# A nanobody against a RelE/ParE family toxin

How could a nanobody grip a surface where hydrocarbon and aromatic side chains lay among charges of both signs? That was the problem posed by the helices and neighbouring strand of a type II toxin-antitoxin system RelE/ParE family toxin from Jiella. All structures and binding effects here, however plausible, were computed rather than measured.

Target: MSRLHFTPAADRDLAAIYIYSYARFGQAQADRYVTEIVRRCEAVASGRLPSRDASRYRKGLRSHRTGSHIVFHLDSGRGELLVVRILHSRMRLDDHL

Starting nanobody: QVQLVESGGGLVQPGGSLRLSCVASGFWHNKMMRNWFRQAPGKEREFVAGVMGEWVGLYYADSVKGRFTVSRDDAKNTVYLQMNSLKPEDTGVYYCKRYNRQQSVTLWGQGTQVTVSS

Numbering ran sequentially along each chain, not by an antibody scheme. Each variant was built on and compared with the reference, the best design so far.

## p.Tyr99Ser

In CDR3, p.Tyr99Ser was predicted to weaken binding. Tyrosine had rested against target Thr35, and with serine no reliable binding arrangement emerged. Serine was probably too small and polar to cover that patch.

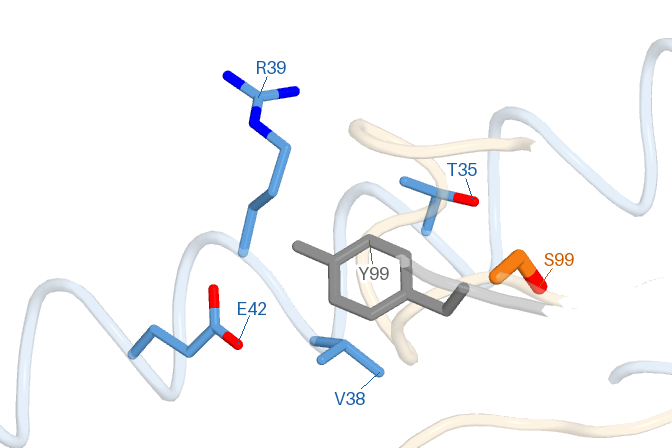
The p.Tyr99Ser variant overlaid on the earlier pose near target Thr35, Val38, Arg39 and Glu42, with the old side chain gray, the new orange and the target blue. Dashes in these pictures mark polar contacts in a single prediction; only those that persist from model to model count as bonds in the text.

## p.Arg101Thr

With p.Arg101Thr, also in CDR3, the modelled interface improved. Arginine had formed a salt bridge with target Glu42 and a hydrogen bond with Ser2, whereas threonine only grazed Thr35, Val38 and Glu42. These contacts did not explain the gain, though a short side chain may have cost less to immobilize. This variant became the reference.

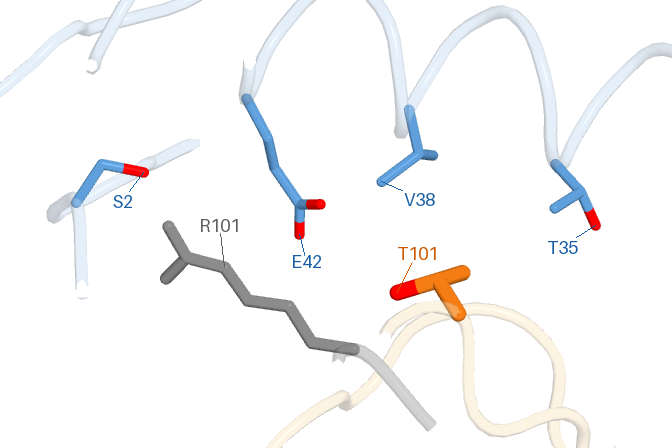
Replacement p.Arg101Thr beside target Ser2, Thr35, Val38 and Glu42.

## p.Glu54Gln

The CDR2 replacement p.Glu54Gln was expected to hurt. Both residues made a backbone hydrogen bond to target Asp11, so the contacts offered no explanation. The lost negative charge may have mattered.

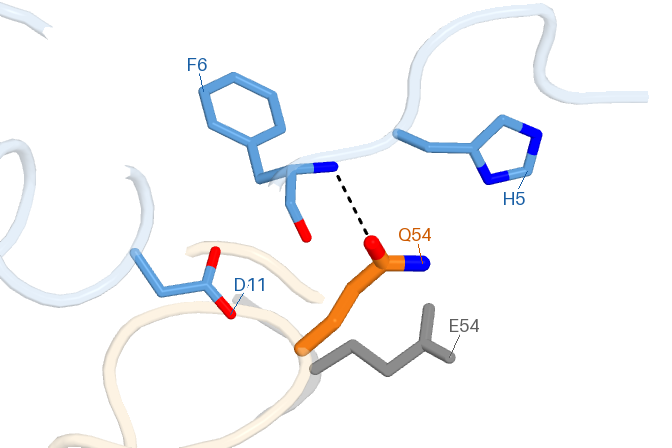
Replacement p.Glu54Gln near target His5, Phe6 and Asp11.

## p.Gly53Lys and p.Thr101Ser

Together, p.Gly53Lys in CDR2 and p.Thr101Ser were predicted to be strongly deleterious. Glycine had lightly touched target Asp11, and threonine the helix around Val38. The variant could not be placed with confidence. Lysine may have crowded its loop, but the two effects were inseparable.

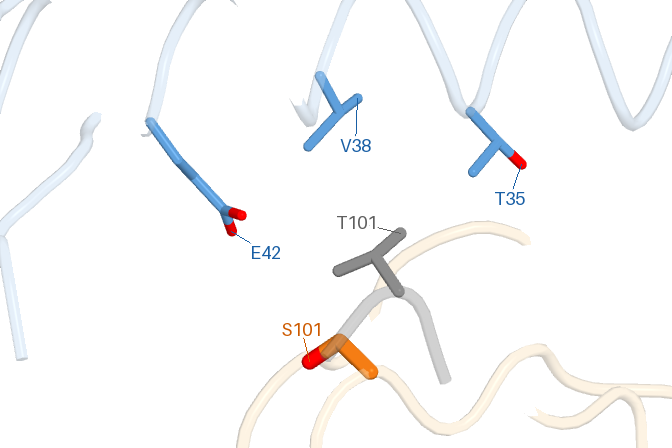
Replacement p.Thr101Ser, with the variant overlaid on the earlier pose, near target Thr35, Val38 and Glu42.

## p.Tyr59Phe

The modelled interface deteriorated with p.Tyr59Phe in CDR2. Either ring lay against target Ala15, Tyr18 and Ile19, but binder Val56 lost touch with target Arg12. The hydroxyl may have helped position the loop, although it had no identified partner on the target.

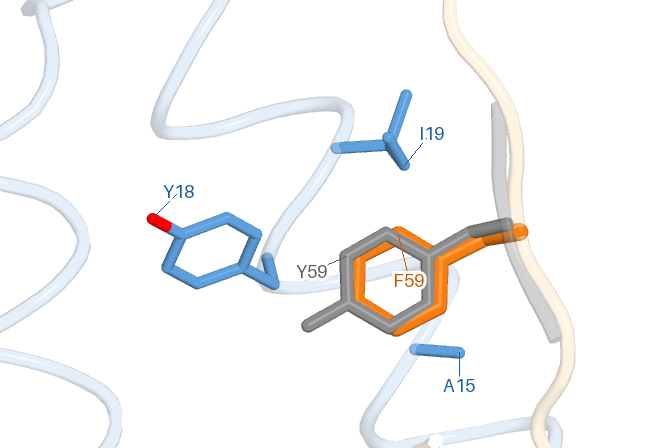
Replacement p.Tyr59Phe beside target Ala15, Tyr18 and Ile19.

## p.Tyr59Arg

At the same position, p.Tyr59Arg was predicted to weaken binding greatly. Tyrosine's packing gave way to an uncertain pose. A flexible, charged chain probably suited this largely nonpolar patch poorly.

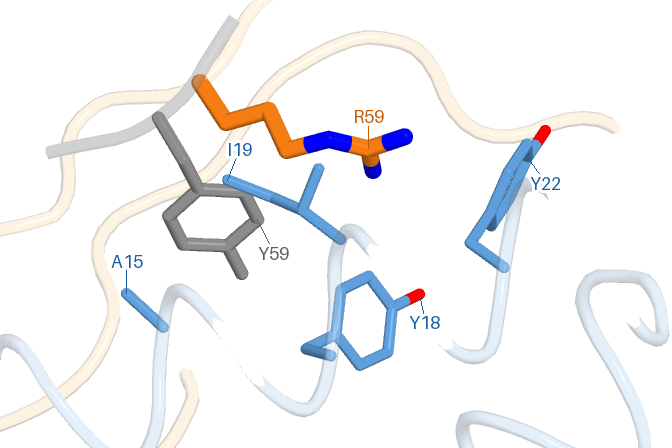
Replacement p.Tyr59Arg near target Ala15, Tyr18, Ile19 and Tyr22.

## p.Met52Phe and p.Tyr99Leu

Combining p.Met52Phe in CDR2 with p.Tyr99Leu was predicted to strengthen binding greatly. Phenylalanine kept methionine's contacts with target Leu14, Ala15 and Tyr18, though not Val34. Leucine retained target Thr35 and added Val38. A rigid ring and a compact aliphatic chain plausibly fitted these helical surfaces more closely, but neither could be credited alone.

Elsewhere, binder Asn30, Glu54 and Val56 gained hydrogen bonds to target Glu42, His5 and Asp11, respectively, while binder Tyr59 left target Ala15 and Tyr18. Both replacements entered the reference.

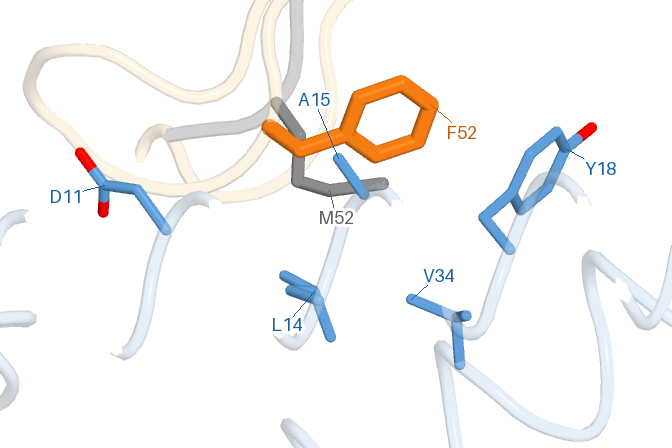
Replacement p.Met52Phe among target Asp11, Leu14, Ala15, Tyr18 and Val34.

## p.Asn30Ser

In CDR1, p.Asn30Ser was predicted to be deleterious. Asparagine had hydrogen-bonded to target Glu42, whereas serine, probably too short, found no lasting partner. Binder Thr101 also lost its packing against target Val38 and Arg39.

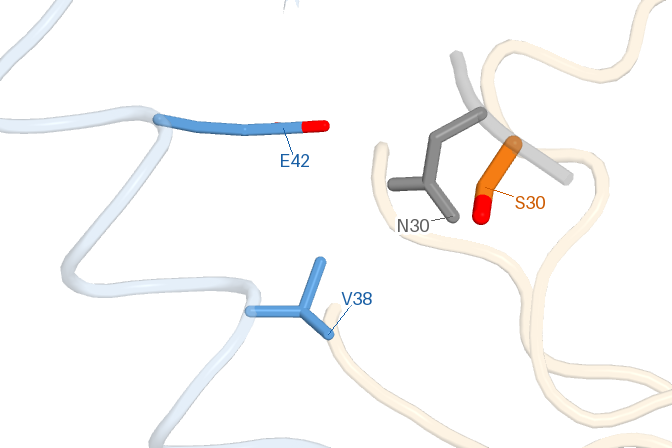
Replacement p.Asn30Ser near target Val38 and Glu42.

## p.Glu54Gln and p.Gly57Val

The CDR2 pair p.Glu54Gln and p.Gly57Val was expected to hurt. Glutamine kept the bonds to target Phe6 and Asp11 but lost that to His5. Valine packed against target Asp11 and Arg12, which glycine had only skimmed, while binder Val56 lost its hold on target Pro8 and Asp11. Glutamine had already fared poorly alone, so valine's share remained unclear.

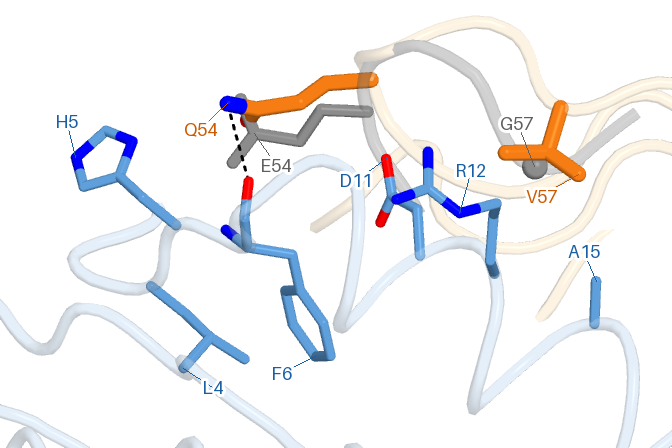
Replacements p.Glu54Gln and p.Gly57Val beside target Leu4, His5, Phe6, Asp11, Arg12 and Ala15.

## p.Gly53Ser and p.Lys97Val

With p.Gly53Ser and the CDR3 replacement p.Lys97Val, the modelled interface deteriorated sharply. Glycine had sat close to target Phe6, Asp11 and Leu14, while lysine had made a salt bridge with Asp31 and a hydrogen bond with Tyr18. No dependable pose remained. Valine could supply neither bond, but serine may also have been responsible.

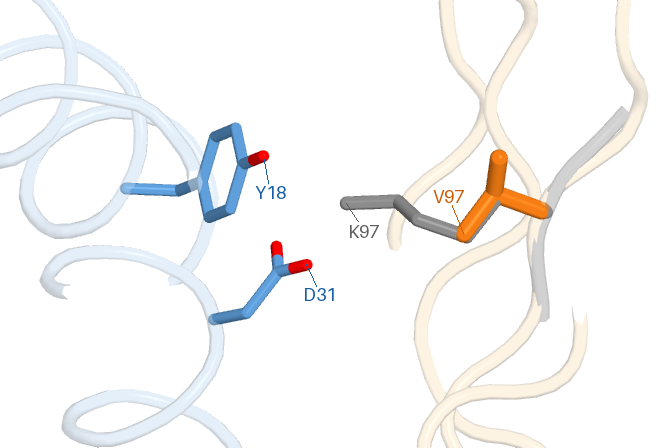
Replacement p.Lys97Val, with the variant overlaid on the earlier pose, near target Tyr18 and Asp31.

## p.Met32Phe and p.Ser104Pro

Pairing p.Met32Phe in CDR1 with p.Ser104Pro in CDR3 was predicted to weaken binding. Phenylalanine met the same target residues as methionine: Leu4, Phe6 and Val38. Proline lost serine's faint contact with target Thr35 and Arg39. Either ring might have imposed an awkward geometry, but the contacts did not settle the cause.

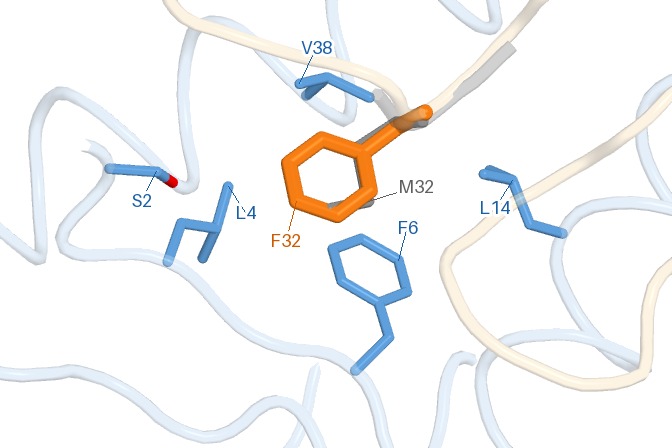
Replacement p.Met32Phe among target Ser2, Leu4, Phe6, Leu14 and Val38.

## p.Leu99Thr

The replacement p.Leu99Thr was predicted to be deleterious. Threonine kept target Thr35 but no longer reached Val38, suggesting a need for a longer nonpolar chain. Binder Thr101 shifted from target Arg39 and Glu42 toward Thr35, and binder Thr106 stopped packing against target Asp31.

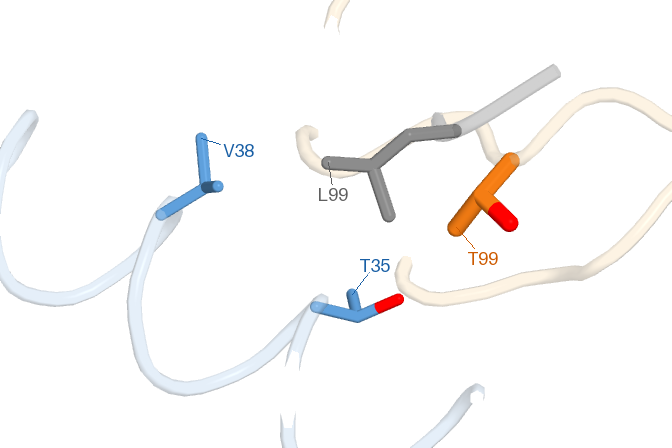
Replacement p.Leu99Thr beside target Thr35 and Val38.

## p.Phe27Leu

In CDR1, p.Phe27Leu was predicted to be neutral. Phenylalanine had merely brushed target Met1, and leucine made no persistent contact, so little was apparently at stake. The reference stayed unchanged.

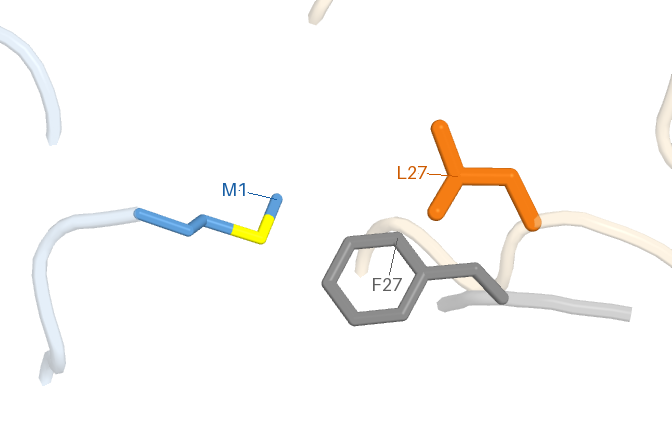
Replacement p.Phe27Leu near target Met1.

## p.Glu54Tyr and p.Ser104Asp

Together, p.Glu54Tyr and p.Ser104Asp were expected to hurt considerably. Tyrosine traded glutamate's hydrogen bonds with target His5 and Phe6 for one to the Leu4 backbone and packing against Phe6. Aspartate turned serine's light contact with target Arg39 into a salt bridge. However, binder Val56 and Thr106 lost hydrogen bonds to target Asp11 and Asp31, respectively. The new interactions apparently could not offset the losses.

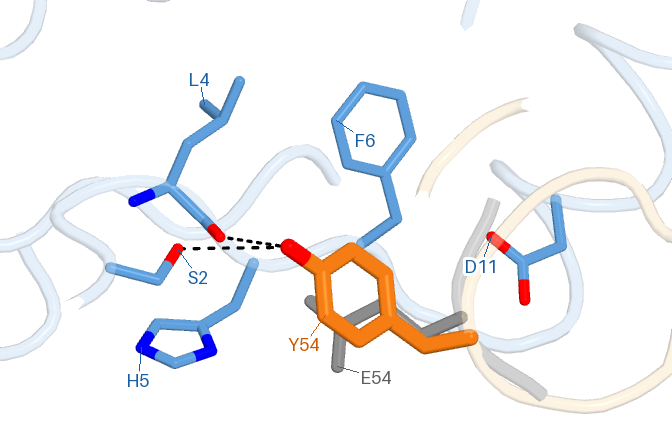
Replacement p.Glu54Tyr near target Ser2, Leu4, His5, Phe6 and Asp11.

## p.Gly53Arg and p.Trp55Thr

The modelled interface deteriorated markedly with p.Gly53Arg and p.Trp55Thr in CDR2. Arginine pressed against target Phe6 and Leu14 and formed a salt bridge with Asp11. Threonine bonded to Asp11 too, but lacked tryptophan's hydrogen bond to the Phe6 backbone. Binder Asn30 lost target Glu42, and binder Met32 lost target Phe6 and Val38. Arginine's bulk may have displaced CDR1, though its effect was not isolated.

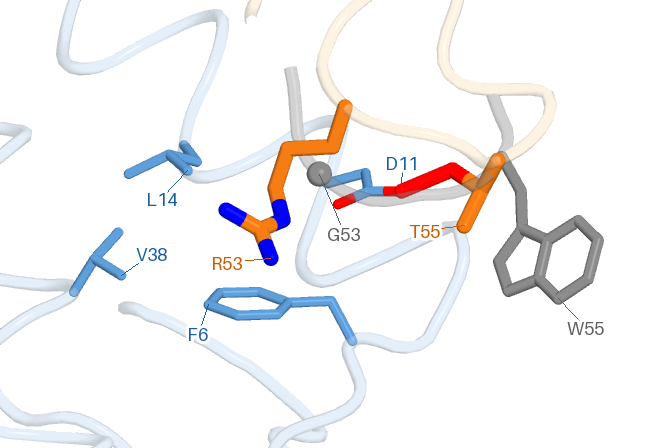
Replacements p.Gly53Arg and p.Trp55Thr near target Phe6, Asp11, Leu14 and Val38.

## p.Gly53Ser

On its own, p.Gly53Ser was predicted to weaken binding greatly. Where glycine had made only glancing contact, serine packed against target Phe6 and hydrogen-bonded to Asp11. Yet binder Glu54 and Trp55 lost their backbone bonds to that aspartate. Even a small side chain apparently disturbed the loop, which could also account for the earlier variants at this position.

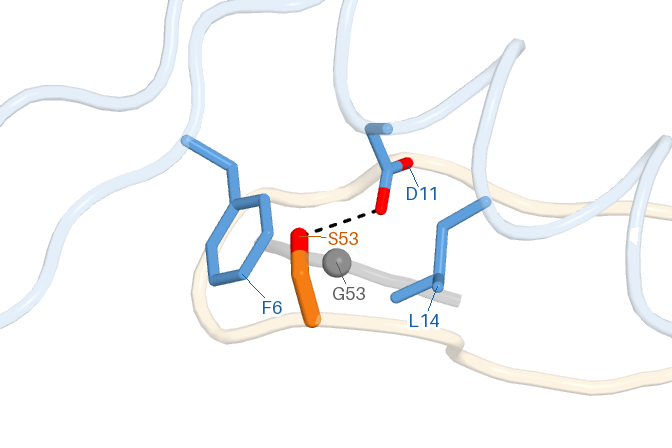
Replacement p.Gly53Ser beside target Phe6, Asp11 and Leu14.

## p.Leu99Ile

With p.Leu99Ile, the modelled interface was essentially unchanged. Both isomers covered target Thr35 and Val38, suggesting that size and hydrophobicity mattered more than branching. The reference kept leucine.

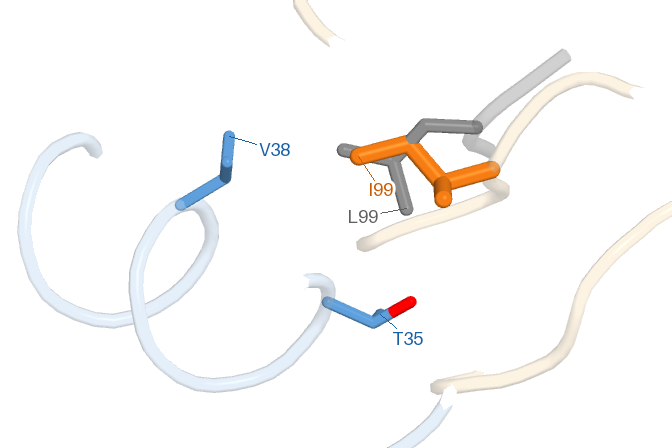
Replacement p.Leu99Ile beside target Thr35 and Val38.

## The resulting design

The best design carried p.Met52Phe, p.Tyr99Leu and p.Arg101Thr. It had a confidently modelled interface and was predicted to bind far better than the starting nanobody.

Final nanobody: QVQLVESGGGLVQPGGSLRLSCVASGFWHNKMMRNWFRQAPGKEREFVAGVFGEWVGLYYADSVKGRFTVSRDDAKNTVYLQMNSLKPEDTGVYYCKRLNTQQSVTLWGQGTQVTVSS

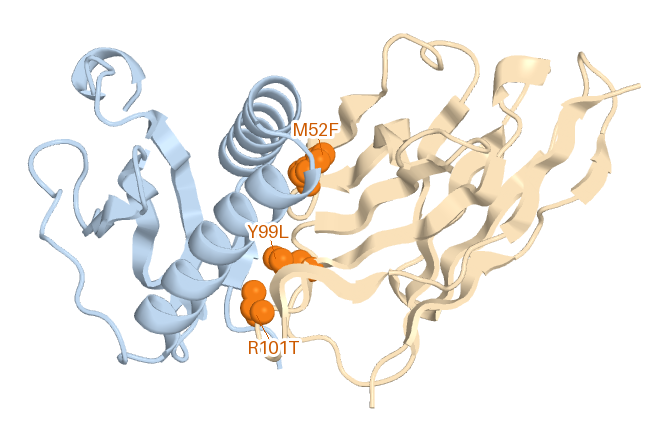
The final complex, with the target pale blue, the binder pale orange and side chains differing from the start as orange spheres.

## What the predictions favored

The predictions favored nonpolar cover for the target's helices: binder Phe52 against target Leu14, Ala15 and Tyr18, leucine or isoleucine at binder position 99 against target Thr35 and Val38, and tyrosine at binder position 59 beside target Ile19. Binder Met32 covered target Leu4, Phe6 and Val38. The framework aromatics Phe37, Phe47 and Trp108, never varied, covered the region around target Tyr22 and Gln27.

The favored polar arrangement kept glycine at binder position 53, with the backbone of binder residues 54 to 56 bonded to target Asp11. Binder Glu54 met target His5, binder Asn30 and the compact Thr101 met target Glu42, and binder Lys97, never replaced alone, paired with target Asp31.

The models argued against a side chain at binder position 53, small polar residues at 99, a shorter residue at 30, and loss of the glutamate at 54 or the tyrosine at 59. They also warned against adding a salt bridge or hydrogen bond at the expense of neighbouring contacts.